Target, the flagellar protein FliT from Pseudothermotoga: MKEIFEIEKQIDSLIEQHEYEKILNLLFQREKLIKNLSSIDKKIAQILVEADKVRIDKIKSHMAQIQQNALQTKNAESAIKLYRYISDSKGTRLDEKM

Starting minibinder, 68 residues: MPSKKEEVIEFLAKRLRLAALEGELYIAKQNGDEDADELEKYYEEQKEEFGDLDDDVFEELLDELEEQ

Predicted starting complex, target first:
Amino acid sequence: MKEIFEIEKQIDSLIEQHEYEKILNLLFQREKLIKNLSSIDKKIAQILVEADKVRIDKIKSHMAQIQQNALQTKNAESAIKLYRYISDSKGTRLDEKM
Amino acid sequence: MPSKKEEVIEFLAKRLRLAALEGELYIAKQNGDEDADELEKYYEEQKEEFGDLDDDVFEELLDELEEQ
């Protein structure tokens, strides 16, 4: 149980750092430790389930935040980059005859 | 030892693993990483292999576990 608790803390820390590939390794270790327990009662299973639901929601929330941050930066940069691209192409080469 | 506990644990591992892979894939795409296409293929293969991970399936497993 102590080892599982330590893995649980490490997983939560890695989620906050967006180190998802490292989480995959810790999940493997957690699964081995839990399977090696002689028994897991329903309360322990529910605690693990609820913890994982929180983690999944947090990862999804982080992706939404990354998307929003990228969209805000991309809107400014993409507008500038797209404008530069369009101006270069449409101002000089738009009328390529076929 | 009842296999239902193992089924719940494996179901959870699959969901959290897919969520972590999706997060990793999203970052790779945003950064334009060269291996984003390969990572997406791996993610889709894992998603196909793991099958149905709906909340309804998961809650049924929890109910079955509580019945033990």
């Amino acid at each position: 149980m102590k080892e599982i608790f330590e893995i649980e803390k490490q997983i939560d820390s890695l989620i906050e750092q967006h180190e998802y590939e490292k989480i995959l390794n810790l999940l493997f270790q957690r699964e081995k430790l839990i399977k090696n327990l002689s028994s897991i009662d329903k309360k322990i299973a529910q605690i693990l389930v609820e913890a994982d639901k929180v983690r999944i929601d947090k990862i999804k929330s982080h992706m939404a935040q990354i998307q929003q941050n990228a969209l805000q930066t991309k809107n400014a940069e993409s507008a500038i980059k797209l404008y530069r691209y369009i101006s270069d192409s449409k101002g000089t080469r738009l009328d390529e005859k076929m | 030892m009842p296999s239902k506990k193992e089924e719940v644990i494996e179901f959870l591992a699959k969901r959290l693993r897919l969520a972590a892979l999706e997060g990793e894939l999203y970052i790779a795409k945003q950064n334009g990483d060269e291996d984003a296409d390969e990572l997406e293929k791996y993610y889709e293969e894992q998603k196909e292999e793991f099958g149905d991970l709906d909340d309804d399936v998961f809650e049924e497993l929890l109910d079955e576990l509580e019945e033990q």

The site was a largely helical face of FliT. The binder's first helix lay across hydrophobic target residues, including Leu24, Leu27, Ile34, Leu48, Val49, Ile56 and Met63, with charged ones such as Glu31, Asp52 and Arg55 among them. The binder's third helix and tail reached the target's Val49 and Lys42.

All structures and binding effects here, however plausible, were computed rather than measured. Each step made substitutions in the template, the best binder up to that point.

## Step 1: Positions 16 and 62

Once Leu16Glu and Leu62Lys were made, the binder was predicted to grip FliT more loosely than the template did. Leu16, in the first helix, had nestled against the target's Leu27, Asp52, Arg55 and Ile56, while Leu62 had no consistent partner. The variant could not be placed reliably, but burying a carboxylate near the target's Asp52 was a plausible cost.

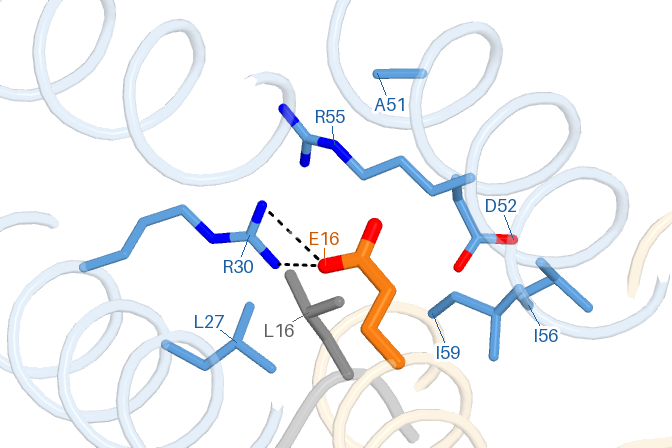
Leu16Glu, with the old side chain gray, the new one orange, and target residues including Leu27, Asp52 and Arg55 blue. In every panel, a dashed line is a polar contact in that particular model; the text goes by what most predictions agree on, which may be fewer bonds.

## Step 2: Positions 20, 58, 62 and 66

Together, Ala20Leu, Phe58Lys, Leu62Phe and Glu66Ala appeared detrimental to predicted binding. Ala20, Phe58 and Glu66 had rested on the target's Leu24, Val49 and Lys42, respectively. Lysine seemed a poor partner for a hydrophobic valine, but without a dependable model of the complex, no substitution could be singled out.

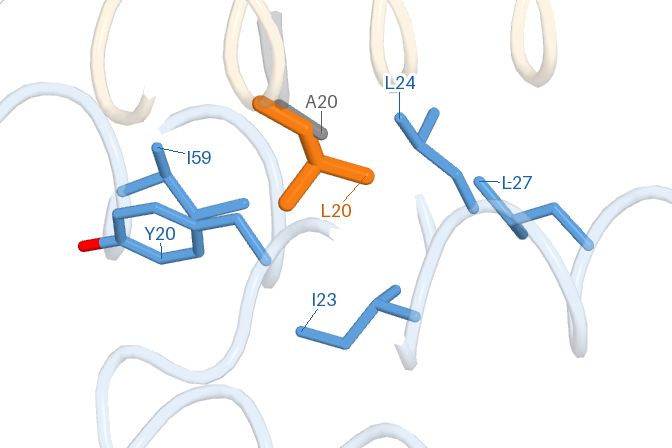
Ala20Leu beside the target's Tyr20, Ile23, Leu24 and Leu27.

## Step 3: Positions 16 and 17

Benchmarked against the template, the variant with Leu16Ile and Arg17Ser ranked lower for predicted binding. Its placement was uncertain. Isoleucine kept position 16 hydrophobic but branched closer to the backbone, and serine was probably too short to reach the target's Leu24 as Arg17 had. Either could have mattered.

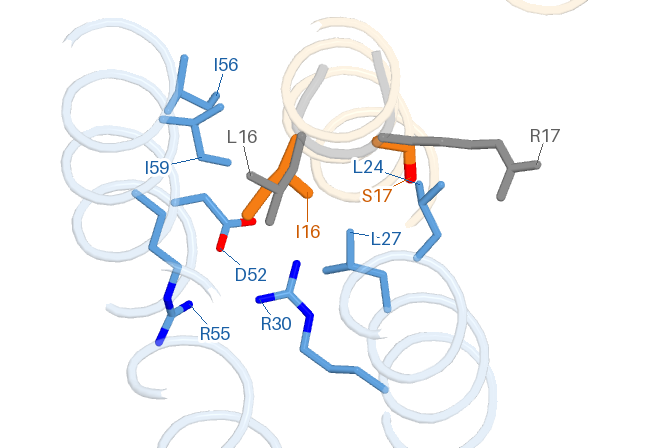
Leu16Ile and Arg17Ser near the target's Leu24, Leu27, Asp52 and Arg55.

## Step 4: Positions 1 and 15

Versus the template, Met1Leu with Arg15Lys was predicted to bind equally well. Position 1 stayed free of the target, and Lys15 only grazed the target's Ile56, as arginine had. The binder shifted, bringing its Ile9 against the target's Ala45 but its Glu10 near the like-charged Glu31 of FliT. Neither substitution was kept.

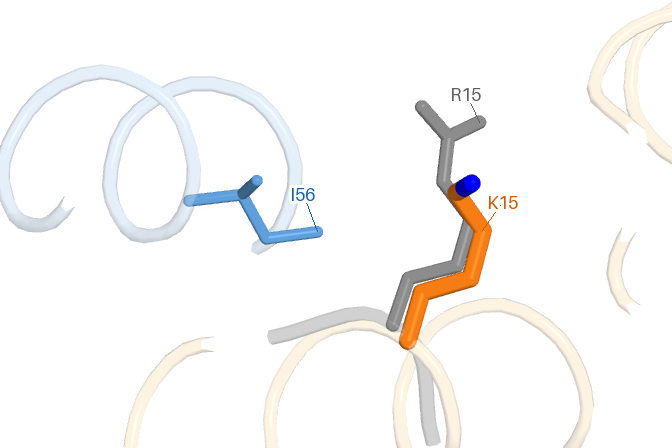
Arg15Lys by the target's Ile56, with the old binder laid onto the new pose.

## Step 5: Positions 23 and 24

Gly23Leu with Glu24Arg, set against the template, gave a tie in computed binding. Leucine met the target's Tyr20, Ile59 and Met63 where glycine had offered almost nothing, and Arg24 turned a repulsion with the target's Glu21 into a salt bridge. The binder's Ile27 lost the target's Tyr20, perhaps offsetting these gains. The template stayed.

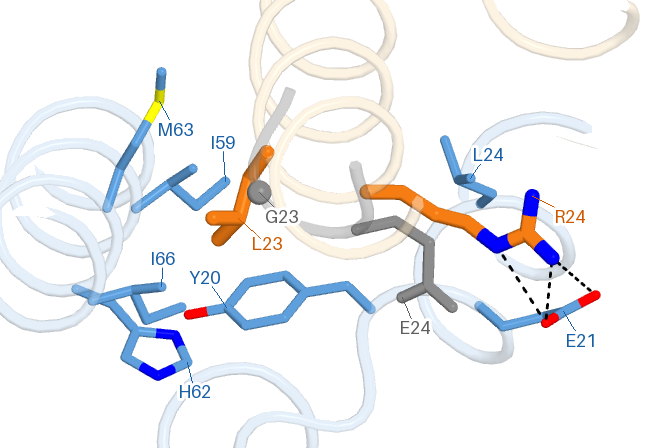
Gly23Leu and Glu24Arg facing the target's Tyr20, Glu21, Ile59 and Met63.

## Step 6: Positions 1, 13, 15 and 27

The variant with Met1Gln, Ala13Arg, Arg15Met and Ile27Trp was expected to bind on par with the template. Arg13 formed a salt bridge with the target's Glu31, Met15 spread over its Val49, Asp52, Lys53 and Ile56, and Trp27 reached its Ile66 as well as Tyr20. The contacts did not explain why this brought no gain, and nothing was carried forward.

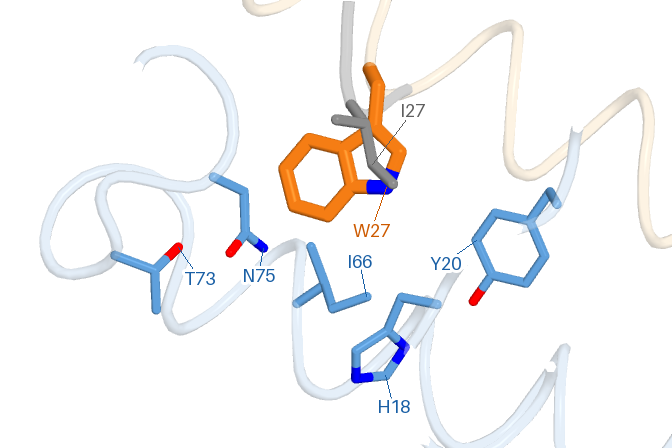
Ile27Trp near the target's Tyr20 and Ile66.

## Step 7: Positions 27 and 66

With Ile27Ala and Glu66Tyr in place, the modelled grip was looser than the template's. No trustworthy pose emerged. Alanine presumably gave up the contact Ile27 had made with the target's Tyr20, while tyrosine removed a negative charge beside the target's Lys42.

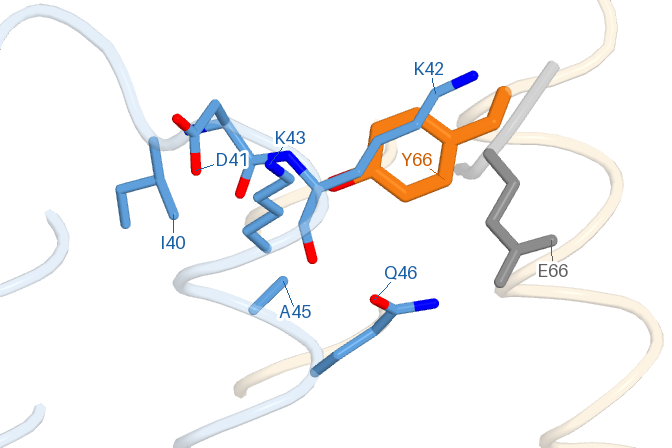
Glu66Tyr near the target's Asp41 and Lys42, with the variant laid onto the earlier design's pose.

## Step 8: Positions 22 and 58

Glu22Met combined with Phe58Leu appeared to harm predicted binding. Glu22 had lain against the target's Met63, and Phe58 against its Val49. Both replacements looked reasonable for such hydrophobic partners, and with the variant's position unresolved, the loss went unexplained.

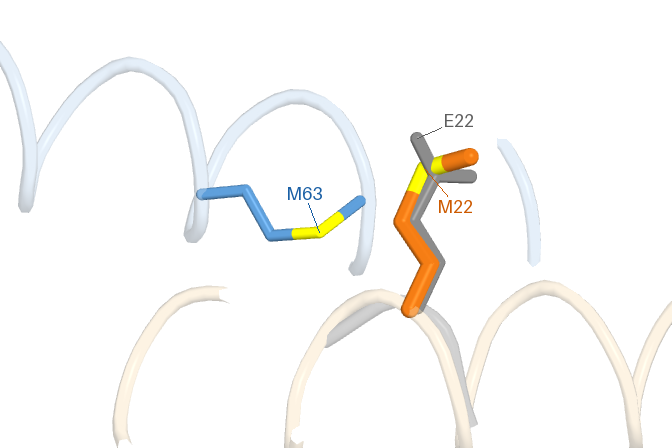
Glu22Met beside the target's Met63.

## Step 9: Positions 13 and 20

Compared with the template, the variant with Ala13Ile and Ala20Val ranked higher for predicted binding. Ala20 had touched only the target's Leu24, whereas valine also reached its Tyr20, Ile23 and Leu27. Ile13 stayed against the target's Glu31, offering more nonpolar surface than alanine. Modest enlargement probably filled spare room along the first helix, though the credit could not be divided. This variant became the template.

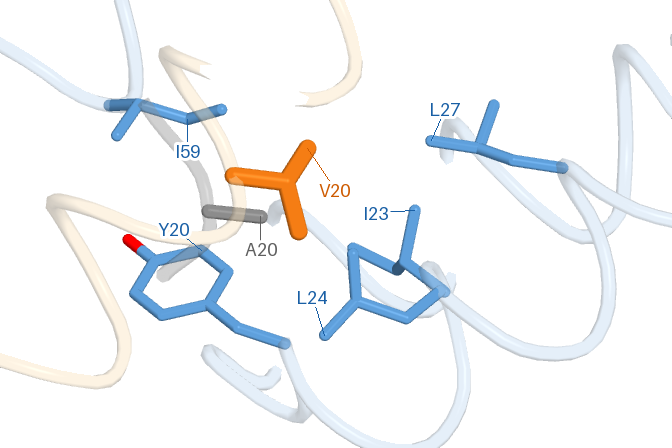
Ala20Val among the target's Tyr20, Ile23, Leu24 and Leu27.

## Step 10: Positions 16 and 66

Versus the new template, Leu16Ser with Glu66Asp was predicted to bind far worse. The complex could not be modelled with confidence. Small, polar serine probably left a gap against the target's Leu27, Asp52 and Arg55, and the shorter aspartate may have strained the salt bridge Glu66 now made with the target's Lys42.

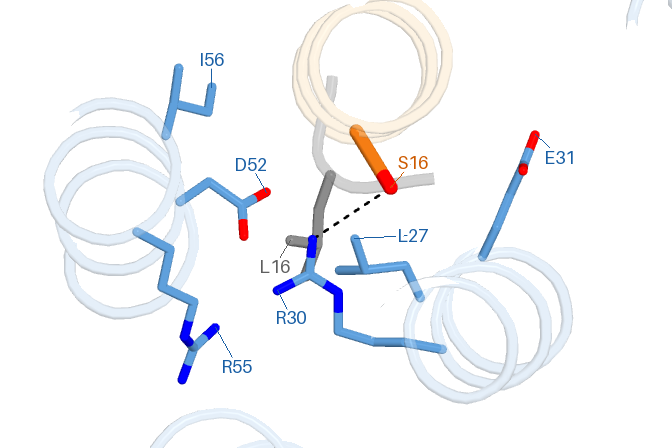
Leu16Ser near the target's Leu27, Asp52 and Arg55.

## Step 11: Positions 12, 23, 58 and 62

Leu12Arg, Gly23Ile, Phe58Val and Leu62Val together faced the template, and the predicted advantage went to the template. Leu12 had covered the target's Leu48 and Val49, but arginine kept only Val49. The binder shifted: Val58 lost the target's Ala45 and Val49, while Val62 moved onto that valine. Ile23 gained a broad seat on the target's Tyr20, Ile59, His62 and Met63. A charge on a hydrophobic patch may have outweighed that gain.

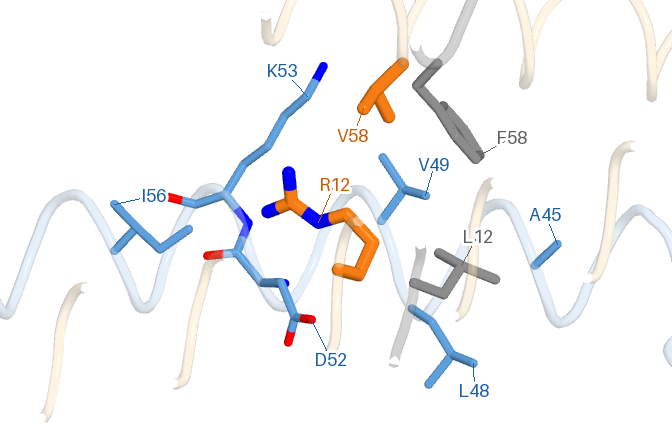
Leu12Arg and Phe58Val near the target's Ala45, Leu48 and Val49.

## Step 12: Positions 15 and 17

The variant with Arg15Gln and Arg17Leu was expected to bind more weakly than the template. Gln15 settled on the target's Ile56, which arginine had merely brushed. Leu17 found the target's Leu27 but gave up the salt bridge from Arg17 to the target's Glu31, possibly the more valuable interaction.

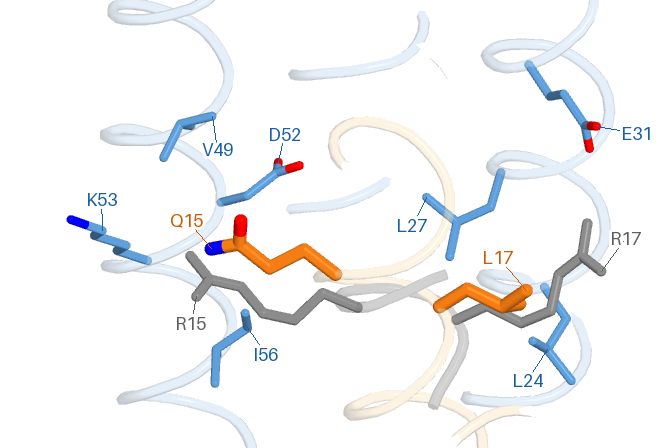
Arg17Leu and Arg15Gln near the target's Leu27, Glu31 and Ile56.

## Step 13: Positions 9, 10, 16 and 66

Once Ile9Phe, Glu10Gln, Leu16Asn and Glu66Gln were made, the predicted grip was far looser than the template's. No reliable arrangement was found. The glutamines removed charges that had paired with the target's Lys35 and Lys42, and phenylalanine added bulk where Ile9 had met its Ile34 and Ile40. Every variant replacing Leu16 had fared worse, although none changed it alone.

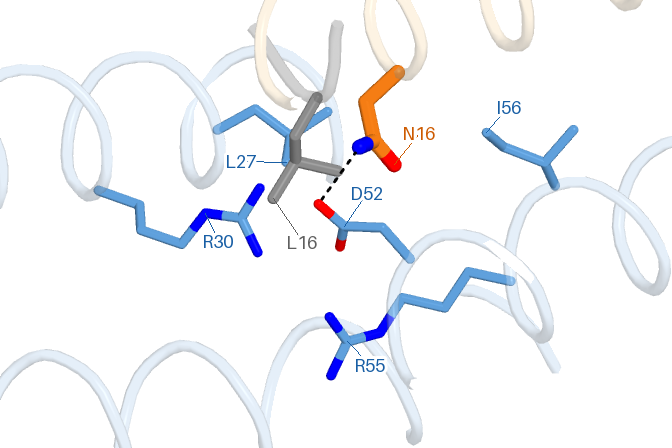
Leu16Asn near the target's Leu27, Asp52 and Arg55.

## Step 14: Positions 1 and 62

Met1Ser with Leu62Val appeared beneficial to predicted binding. Neither residue at position 1 engaged FliT steadily. Leu62 had leaned on the target's Lys42 and Gln46, whereas valine only skimmed them and Val49. Elsewhere, the binder's Ile13 took over from Ile9 against the target's Lys35. These changes offered no clear reason for the gain. Both substitutions entered the template.

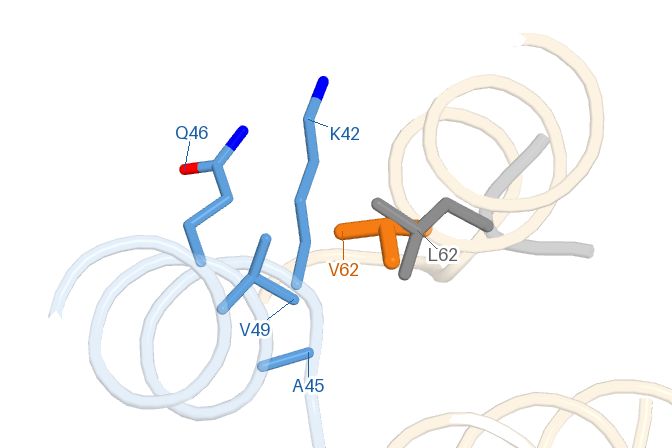
Leu62Val beside the target's Lys42, Gln46 and Val49.

## Step 15: Positions 23, 58, 59 and 66

Benchmarked against that template, the variant with Gly23Ile, Phe58Val, Glu59Asp and Glu66Pro ranked higher for predicted binding. Ile23 filled the space glycine had left against the target's Tyr20, Ile59, His62, Met63 and Ile66, and Val58 kept contact with its Val49. Asp59 formed a salt bridge with the target's Lys53, which glutamate had not. In the tail, where Glu66 had by now only brushed the target's Lys42, Pro66 made a backbone-to-backbone hydrogen bond with it.

All four were carried forward, with no way to apportion the gain. The template now held three of the substitutions from step 11, which pointed to Leu12Arg as the likely liability there.

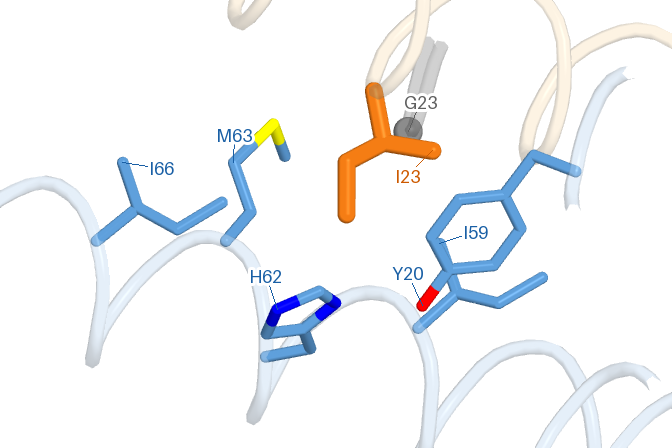
Gly23Ile among the target's Tyr20, Ile59, His62, Met63 and Ile66.

## Step 16: Positions 11, 12, 17 and 59

Versus the template, the combination of Phe11Met, Leu12Met, Arg17His and Asp59Phe bound worse in the prediction. Met11 lost the target's Val49, while Met12 kept Leu48 and Val49 but lacked leucine's backbone hydrogen bond to the target's Arg30. His17 and Phe59 traded salt bridges with the target's Glu31 and Lys53 for packing, on its Leu27 and Phe28 and around Lys53, respectively. As in step 12, packing seemed not to repay lost charge pairing.

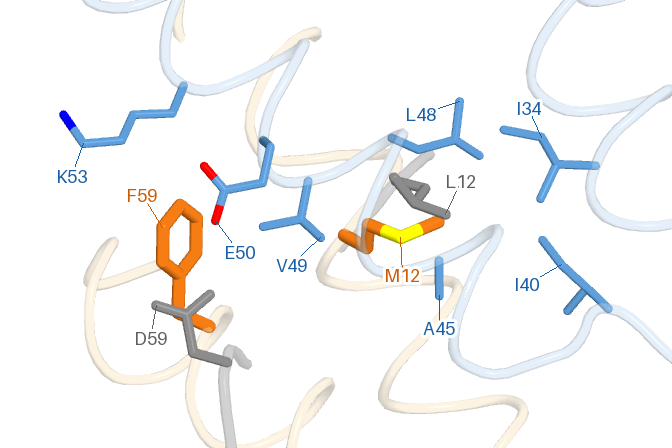
Leu12Met and Asp59Phe near the target's Leu48, Val49 and Lys53.

## Step 17: Positions 8, 13, 27 and 67

Val8Ala, Ile13Val, Ile27Tyr and Glu67Pro, set against the template, left the template with a large predicted advantage. Ala8 lost a light touch on the target's Ala45 and Val49. Val13 kept the target's Glu31 but no longer reached Ile34 or Lys35, and Pro67 forfeited a salt bridge with the target's Lys42. Tyr27 added contact with the target's Tyr20, apparently too little to compensate.

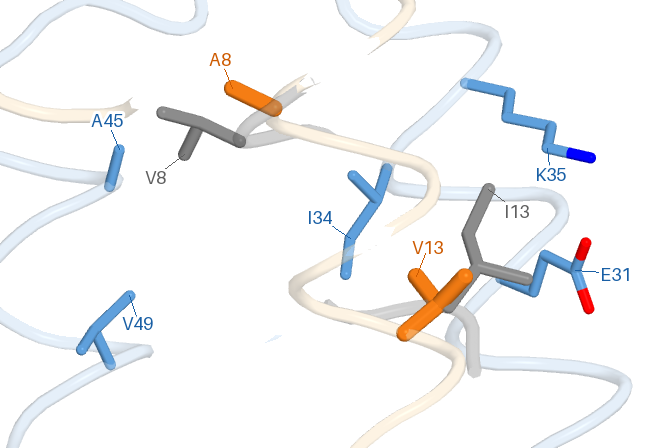
Ile13Val and Val8Ala near the target's Glu31, Ile34, Lys35, Ala45 and Val49.

## Step 18: Positions 13, 20, 62 and 66

The variant with Ile13Ala, Val20Ala, Val62Leu and Pro66Glu was expected to bind far more weakly than the template. All four restored starting residues, and the binder shifted. Ala13 lost the target's Glu31, Ile34 and Lys35, and Ala20 slid from its Leu24 to Ile23. Leu62 left the target's Ala45 and Gln46 for Val49, while Glu66 still hydrogen-bonded to its Lys42. The result supported the earlier substitutions as a group.

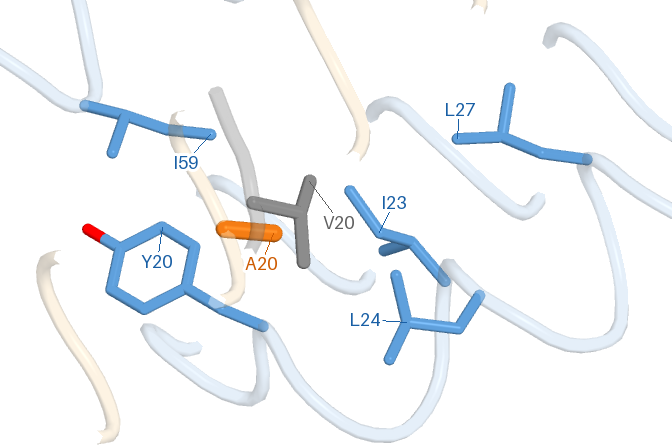
Val20Ala beside the target's Tyr20, Ile23 and Leu24.

## Step 19: Positions 12 and 67

With Leu12Lys and Glu67Asp made, the modelled grip was far looser than the template's. Lys12 hydrogen-bonded to the backbone of the target's Leu48, but lost Val49 and brought its positive charge close to the target's Arg30 and Arg55. The shorter Asp67 lost the salt bridge to the target's Lys42. Repulsion and lost pairing probably both contributed.

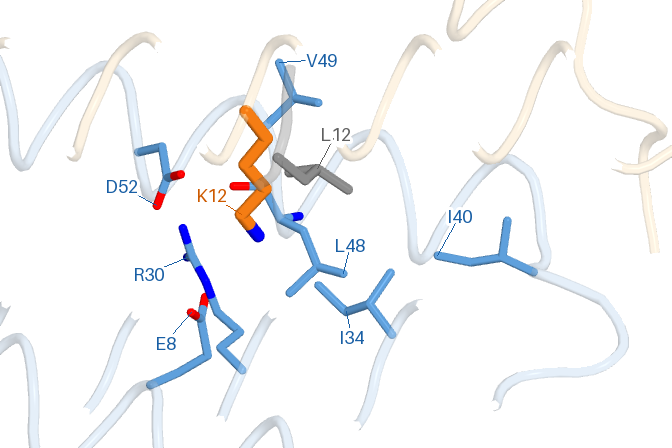
Leu12Lys among the target's Arg30, Leu48, Val49 and Asp52.

## The resulting design

The best design came from step 15 and carried Met1Ser, Ala13Ile, Ala20Val, Gly23Ile, Phe58Val, Glu59Asp, Leu62Val and Glu66Pro. Its interface was modelled confidently, and it was predicted to bind far better than the starting binder.

Final sequence: SPSKKEEVIEFLIKRLRLAVLEIELYIAKQNGDEDADELEKYYEEQKEEFGDLDDDVVDELVDELPEQ

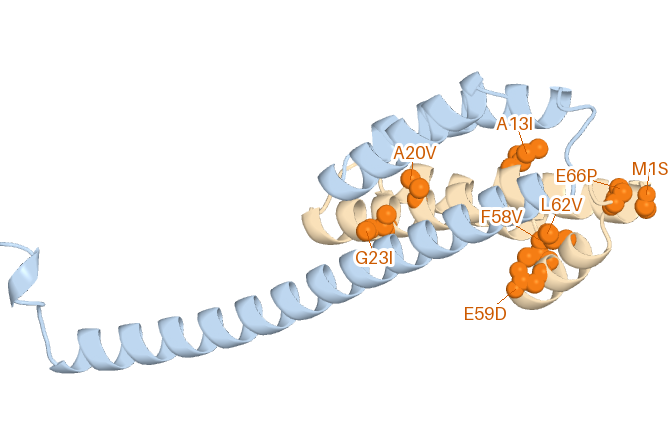
The final complex, with the target pale blue, the binder pale orange, and side chains that differ from the start as orange spheres.

## What FliT wanted

Since substitutions always came in groups, each preference was an inference. The predictions favored a hydrophobic ridge along the binder's first helix: Leu12 on the target's Leu48 and Val49, Leu16 on its Leu27, Asp52 and Arg55, Ile13 reaching its Ile34, Val20 on its Tyr20 and Leu24, and Ile23 on its Ile59 and Met63. Compact valines sufficed at binder positions 58 and 62. Around this core, the predictions favored complementary charges, with the binder's Arg17, Asp59 and Glu67 meeting the target's Glu31, Lys53 and Lys42, and accommodated proline at tail position 66.

They disfavored positive charge at binder position 12, replacing Leu16 (especially with a polar residue), shrinking Ile13, and giving up those salt bridges. Extra contacts alone did not guarantee better predicted binding.